Side-chain changes in a minibinder against a fungal acylphosphatase

The target is an acylphosphatase from Sordariomycetes: MAIKRVYFLAHGGAVQGVGFRYFTRKQAVQHEITGWVRNTPNNKVEGEAQGEEAALSVFLKDVDKGPRGAHVARLDKEDRDVVDGEAGFEIRH

The starting binder has 88 residues: SEEEAQRFLEMVRQTVIEAARKGQDIIEALRKLFEQNGLEFSSQLEQAIKEFILDGGIDLKDAESVLKNLDDFIMFLDDVIDEEGFFQ

The two are predicted to dock like this:
Amino acid sequence: MAIKRVYFLAHGGAVQGVGFRYFTRKQAVQHEITGWVRNTPNNKVEGEAQGEEAALSVFLKDVDKGPRGAHVARLDKEDRDVVDGEAGFEIRH
Amino acid sequence: SEEEAQRFLEMVRQTVIEAARKGQDIIEALRKLFEQNGLEFSSQLEQAIKEFILDGGIDLKDAESVLKNLDDFIMFLDDVIDEEGFFQ
Repeated sequence: MAIKRVYFLAHGGAVQGVGFRYFTRKQAVQHEITGWVRNTPNNKVEGEAQGEEAALSVFLKDVDKGPRGAHVARLDKEDRDVVDGEAGFEIRH
Repeated sequence: SEEEAQRFLEMVRQTVIEAARKGQDIIEALRKLFEQNGLEFSSQLEQAIKEFILDGGIDLKDAESVLKNLDDFIMFLDDVIDEEGFFQ
């Protein structure tokens, strides 16, 4: 019902080099989440995700678990203002 | 460059299609393709590919299973080779 937007930051020993951005986008598409994901220079993965509150919660749980081969030690989250009219989920470089 | 990366990924696609249809070892076919293009097929890259296969429940012995997951695999590999900097 309610649309929410969340900034997320994935910390861990194995969050880059495992196809994490691909995995994140795949989960986003599956749950109708819009936003973006990118690798940070300090070996983390960050992004913003927007969608229906229940779907967003499931998506964030998926990101916290990560793809097979990933090791997400902590997923930090911060509320953000909703972006009107956003379509799709982008991998940023 | 992005153009070089996309050309390579198309070669990957054709290599996987051919190997799947002929019942050949897909991992070995990929290793040879990387080597032929002067690219390292590291144990880390091989492991990432194997994890993708396990996550997707892909049956490497079933050409239909492989082919229906091919687009996702190409997107996954694009992400990994971009991160490794193969075509910068």

The site on the target includes a loop from Gln16 to Gly19, a helix bearing Arg21, Tyr22 and Lys26, the strand residue Asn39, and the loop residues Arg68, Gly69 and His93. Helix 3 of the binder lies against Arg68 and Gly69 and reaches Tyr22, while helix 4 covers Tyr22 and the rest. Every structure and outcome here reflects a computer model's view of the interface rather than a laboratory measurement. Each mutant is made from, and compared with, the best design so far, called the parent.

The first mutation, E84F, replaces a helix 4 glutamate that has no lasting contact with the target. The prediction is that this is probably a better binder, and it becomes the parent. Phe84 finds no steady partner either. Binder Asp79 gains a hydrogen bond to the backbone of target Tyr22, while binder Glu51 and Asp55 lose polar links to target Arg68, so the contacts do not readily explain the gain.

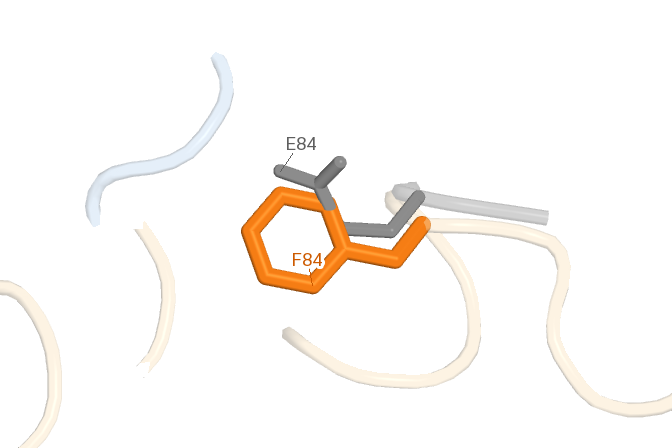
E84F, with the old side chain gray and the new one orange; target residues, blue in the close-ups, are here too distant to be drawn. Here and below, any dashes link polar atoms that lie close in one sampled model; the text counts only contacts that most of the models share.

M75Y and F76Y together alter helix 4, where Met75 and Phe76 rest against target Tyr22 and Phe76 also meets target Gly19. One would expect this mutant to bind far more weakly than the parent. The model cannot place it reliably. The tyrosines may crowd the surface, but neither can be blamed individually.

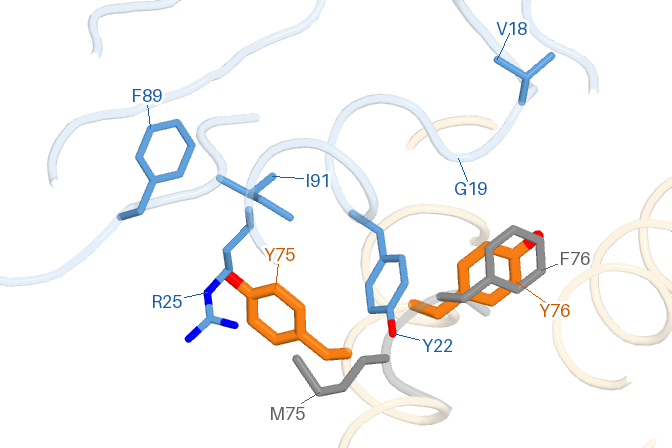
M75Y and F76Y, with target Gly19, Tyr22 and Arg25.

D72Q and D79W replace two binder aspartates. Asp72 forms a salt bridge with target Lys26; Asp79 forms one with target Arg21, and both packs against and hydrogen-bonds to Arg21 and Tyr22. All told, the mutant is predicted to bind much more weakly. No dependable complex emerges, perhaps because charge pairing is lost or the tryptophan is too bulky.

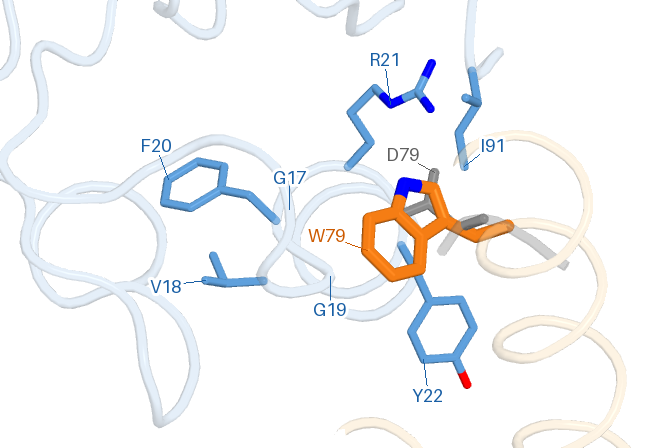
D79W, with target Gly19, Phe20, Arg21 and Tyr22.

E83R reverses the charge of a glutamate that hydrogen-bonds to the target's Asn39 and Gly17 backbone. The modelled result is likely a far poorer binder than the parent. Its position on the target is uncertain. Arginine cannot accept hydrogen bonds as a carboxylate does, and nearby target Arg21 may repel it.

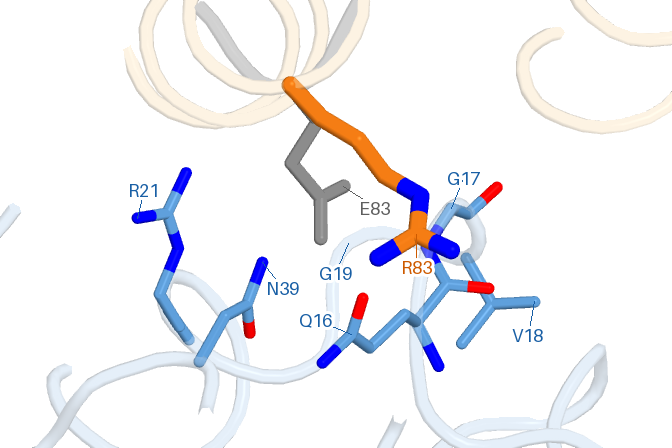
E83R laid onto the parent's pose, with target Gly17, Arg21 and Asn39.

F76A removes the binder ring that lies against target Gly19 and Tyr22. By the model's account, this is probably a much worse binder. It has no well-defined placement, which suggests that a methyl group cannot fill the space the ring occupies.

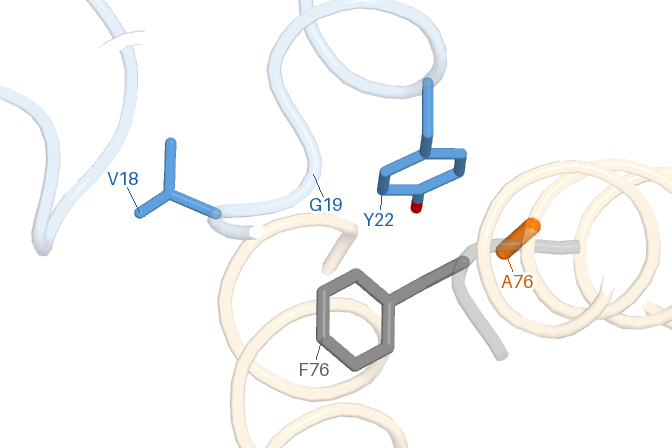
F76A, with target Val18, Gly19 and Tyr22.

E51N and F52Y change helix 3, where Glu51 touches target Arg68 and Gly69, and Phe52 touches target Tyr22. One would expect this mutant to bind far more tightly, and both mutations are carried forward. Asn51 hydrogen-bonds to the Arg68 backbone, and Tyr52 stays against Tyr22. Binder Asp55 gains a salt bridge to Arg68 and a hydrogen bond to its backbone, and binder Asp72 gains a hydrogen bond to Tyr22, although binder Met75 and Phe76 lose some packing. Better polar pairing may explain the gain, but the credit cannot be divided between the mutations.

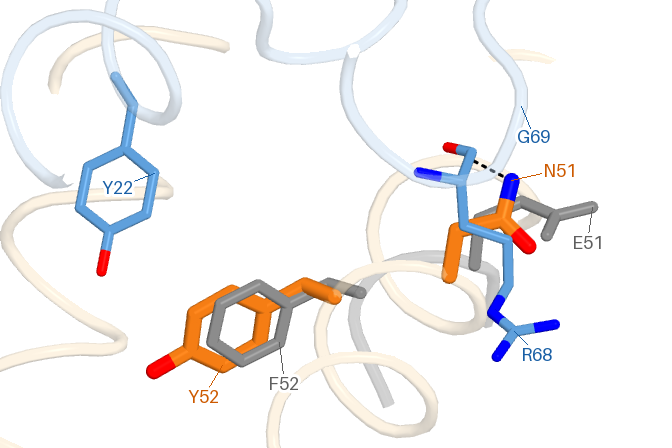
E51N and F52Y, with target Tyr22, Arg68 and Gly69.

D82A trims a helix 4 aspartate that makes a salt bridge with target Arg21 and a hydrogen bond with target His93. Overall, the computed binding is much weaker. Ala82 only grazes His93, and binder Asp72 and Asp79 also lose contacts. The carboxylate appears to secure this part of the interface.

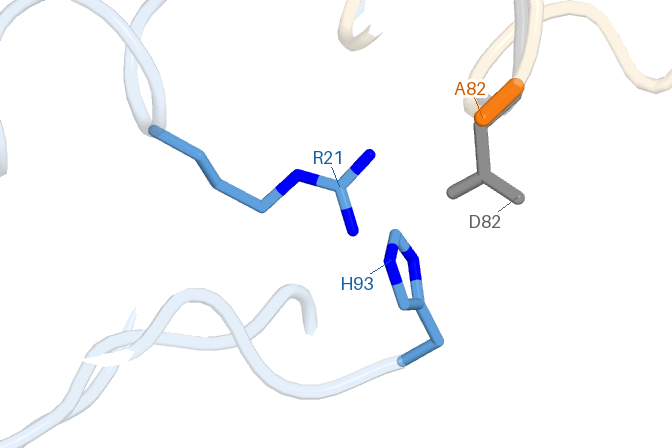
D82A, with target Arg21 and His93.

N51Q lengthens the binder amide that hydrogen-bonds to the backbone of target Arg68. This is likely a far poorer binder than the parent, according to the prediction. No convincing bound arrangement is found. Since the amide is retained, the extra methylene presumably puts it out of register.

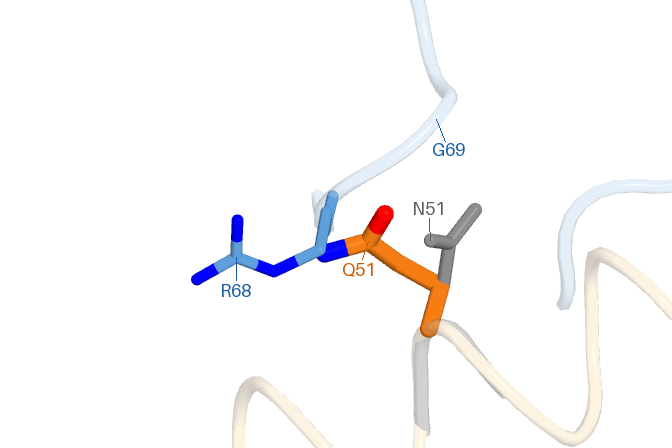
N51Q laid onto the parent's pose, with target Arg68 and Gly69.

Q44N and L54N both fall in helix 3. Gln44 only brushes target Gln16 and Gly17, whereas Leu54 leans on target Arg68. The model indicates that this is probably a much worse binder. Asn44 has no persistent contact and Asn54 still meets Arg68, so the contacts explain little. Loss of leucine's nonpolar surface is one possible cause.

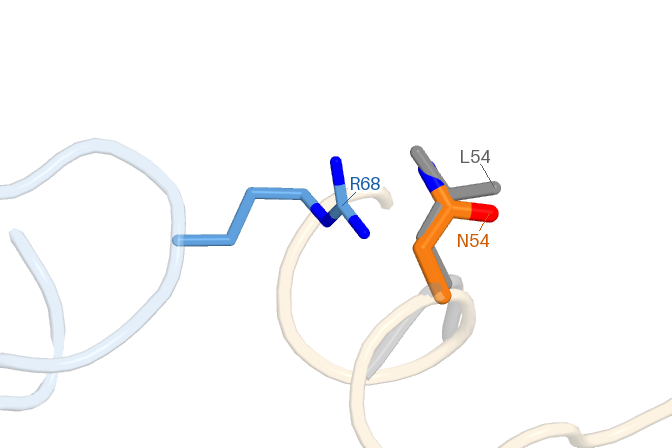
L54N, with target Arg68.

F76M and E83D replace the binder ring lying on target Tyr22 and shorten the glutamate bonded to target Gly17 and Asn39. One would expect the pair to bind more weakly than the parent. Met76 still touches Tyr22, while Asp83 keeps the hydrogen bonds, packs against Gly17 and adds a salt bridge to target Arg21. These contacts do not account for the loss, and this mutant alone cannot assign it to either mutation.

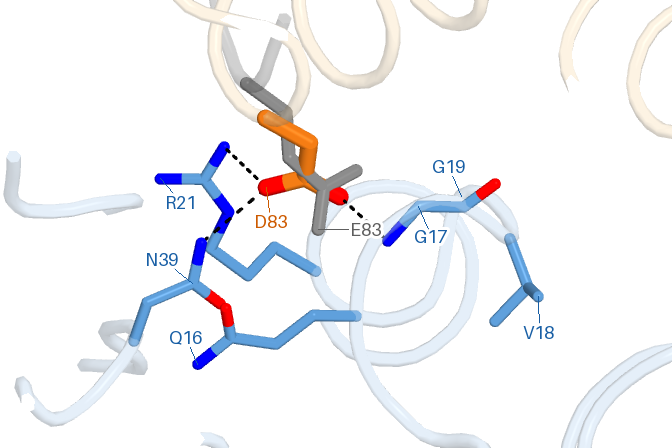
E83D in the double mutant, with target Gly17, Arg21 and Asn39.

L54E puts an acid in place of the leucine resting against target Arg68. All told, the mutant is predicted to bind far more weakly. Glu54 scarcely reaches the arginine despite their opposite charges. As the mutant containing Asn54 also suggests, this position seems to need a nonpolar surface to lay against the arginine.

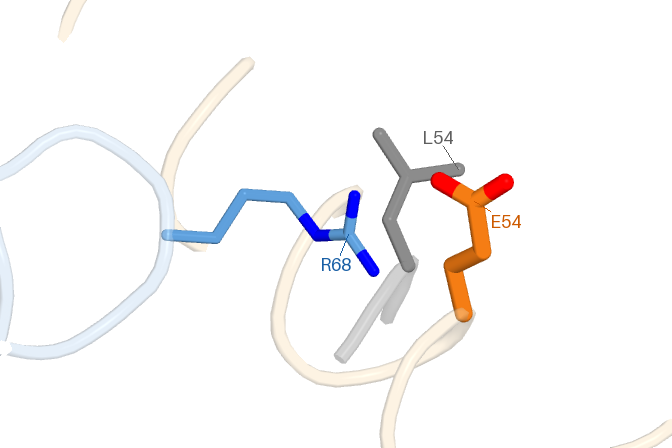
L54E, with target Arg68.

F76I exchanges the ring against target Tyr22 for a branched aliphatic side chain. In the model, it is likely a much poorer binder than the parent. Its docking is unresolved, so hydrophobicity alone seems insufficient; the reach and flat face of phenylalanine may matter.

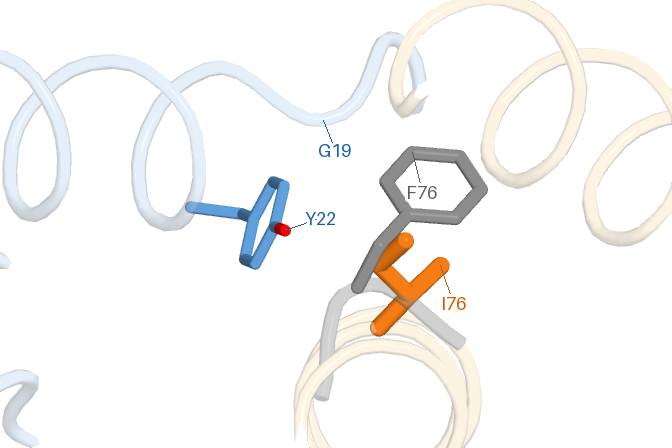
F76I, with target Gly19 and Tyr22.

N51T substitutes threonine for the asparagine bonded to the backbone of target Arg68. The prediction is that this is probably a far worse binder. Thr51 touches Arg68 without that hydrogen bond, and binder Asp55 loses its own packing and backbone bond there. Taken with N51Q, this suggests that asparagine holds its polar group at a particularly suitable distance.

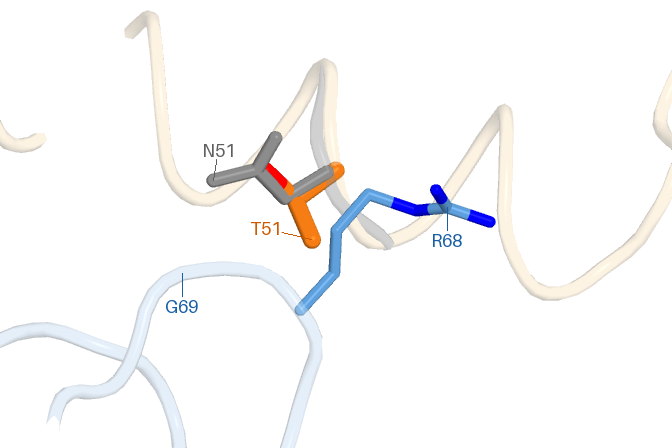
N51T, with target Arg68 and Gly69.

E83D, made alone, shortens the glutamate that hydrogen-bonds to the target's Gly17 backbone and Asn39. One would expect this mutant to bind more tightly, and it becomes the parent. Asp83 preserves those bonds, packs against Gly17 and forms a salt bridge with target Arg21. Binder Met75 and Phe76 regain contact with target Tyr22 and Gly19, respectively. The shorter acid may let helix 4 sit more snugly, and the earlier loss with F76M and E83D now points to the methionine.

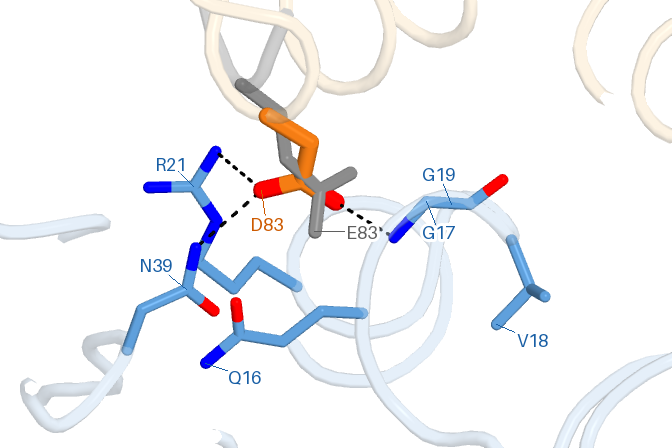
E83D, with target Gln16, Gly17, Arg21 and Asn39.

D79W, also made alone, replaces the aspartate that pairs with target Arg21 and hydrogen-bonds to the backbone of target Tyr22. Overall, predicted binding is much weaker. The model finds no trustworthy placement, plausibly because a large neutral ring cannot substitute for a small, closely bonded acid. D79W could thus account for the earlier loss alongside D72Q, whose own effect remains unknown.

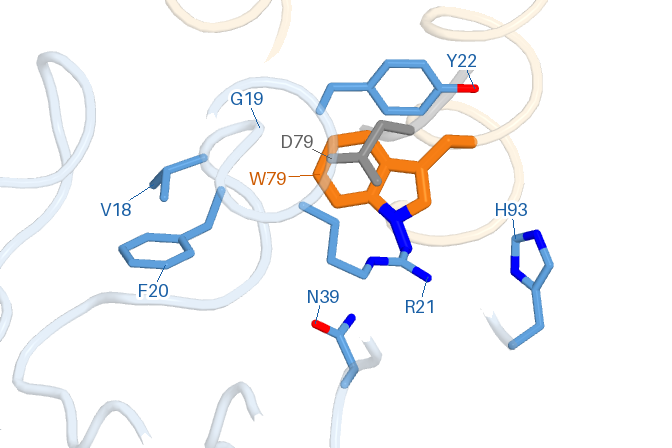
D79W, with target Arg21, Tyr22, Asn39 and His93.

D82Q puts a neutral amide in place of the acid that engages target Arg21 and His93. The computed result is likely a poorer binder than the parent. Gln82 keeps the hydrogen bond to His93 but loses the salt bridge. Alanine, which loses both, costs an earlier parent more, suggesting that each interaction contributes.

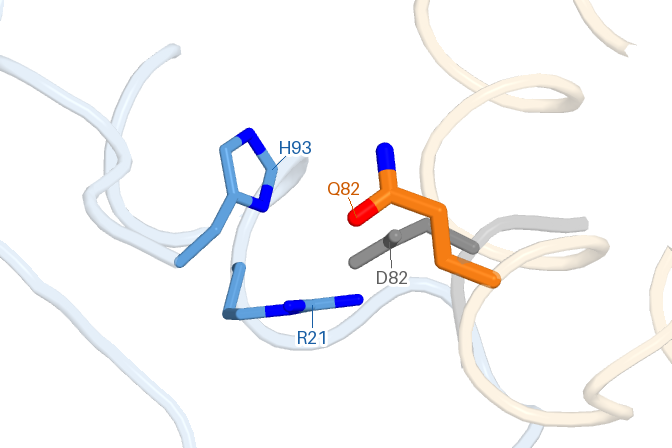
D82Q, with target Arg21 and His93.

D55Y and D83T remove an acid from each contacting helix. Asp55 bonds to the side chain and backbone of target Arg68, and Asp83 to target Gly17, Arg21 and Asn39. By the model's account, this is probably a much worse binder. Tyr55 merely lies against Arg68. Thr83 hydrogen-bonds to Arg21 and Asn39 but no longer to Gly17, and binder Asp79 loses its bond to the target Tyr22 backbone. The missing salt bridges are a plausible cause, though their shares cannot be separated.

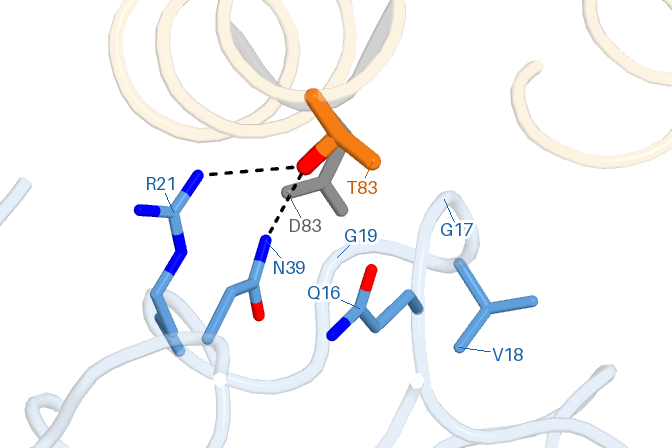
D83T, with target Gln16, Gly17, Arg21 and Asn39.

F76V places a small branched side chain where the ring covers target Gly19 and Tyr22. One would expect it to bind far more weakly than the parent. As with alanine and isoleucine, no reliable complex is predicted, presumably because valine cannot span the same surface.

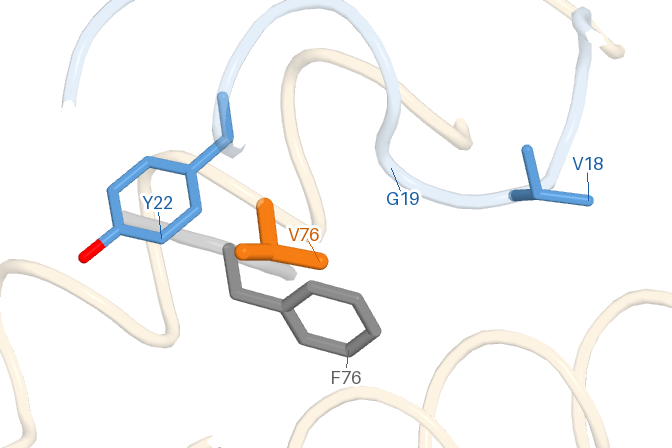
F76V, with target Val18, Gly19 and Tyr22.

M75A shortens the methionine that touches target Tyr22. All told, the mutant is predicted to bind about as strongly as the parent, which is retained. Ala75 still meets Tyr22, so the rest of the methionine side chain appears to add little.

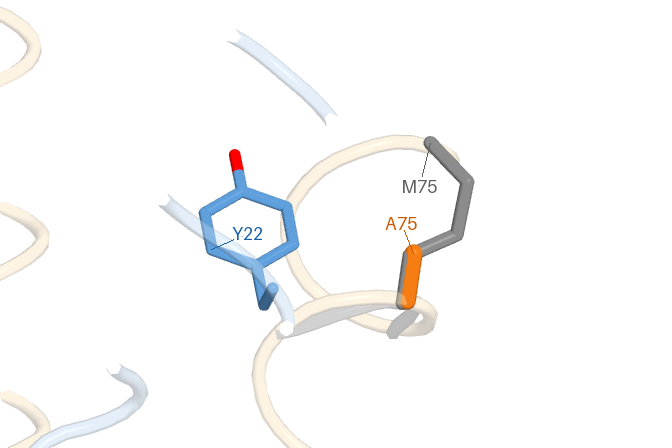
M75A, with target Tyr22.

The best design of the series carries E51N, F52Y, E83D and E84F. It has a confidently modelled interface and is predicted to bind far better than the starting binder.

Its sequence is: SEEEAQRFLEMVRQTVIEAARKGQDIIEALRKLFEQNGLEFSSQLEQAIKNYILDGGIDLKDAESVLKNLDDFIMFLDDVIDDFGFFQ

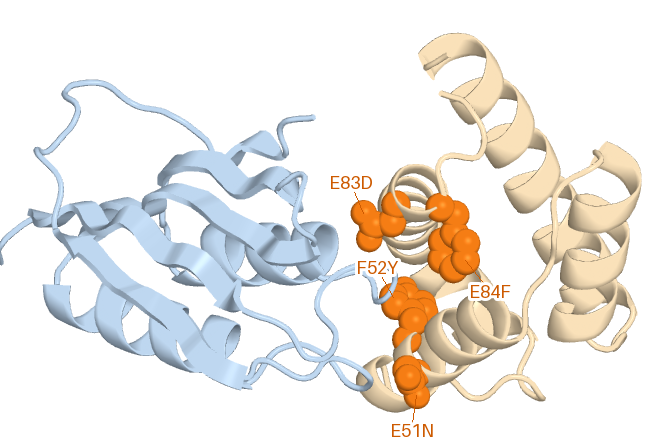
The whole final complex, with the target pale blue, the binder pale orange and the side chains that differ from the start as orange spheres.

The predictions favor a binder that surrounds target Arg21 with short acids at positions 79, 82 and 83, which also hydrogen-bond to the target's Tyr22 backbone, His93, Gly17 backbone and Asn39. Against target Gly19 and Tyr22 they favor phenylalanine at binder position 76. Binder Tyr52 and Asp72 also meet Tyr22, and Asp72 pairs with target Lys26, although neither position is tested alone. Around target Arg68, the preferred binder residues are a nonpolar Leu54, an acidic Asp55 (changed only in a double mutant) and the short amide Asn51, whose hydrogen bond to the target backbone appears in an earlier parent but not in the final model. Position 75 tolerates alanine, and Phe84, which touches target Gly17 in the final complex, is preferred to glutamate for unclear reasons.

The changes to avoid, on these predictions, are aliphatic side chains at 76, polar ones at 54, glutamine or threonine at 51, and neutral, bulky or positive replacements for the acids around target Arg21.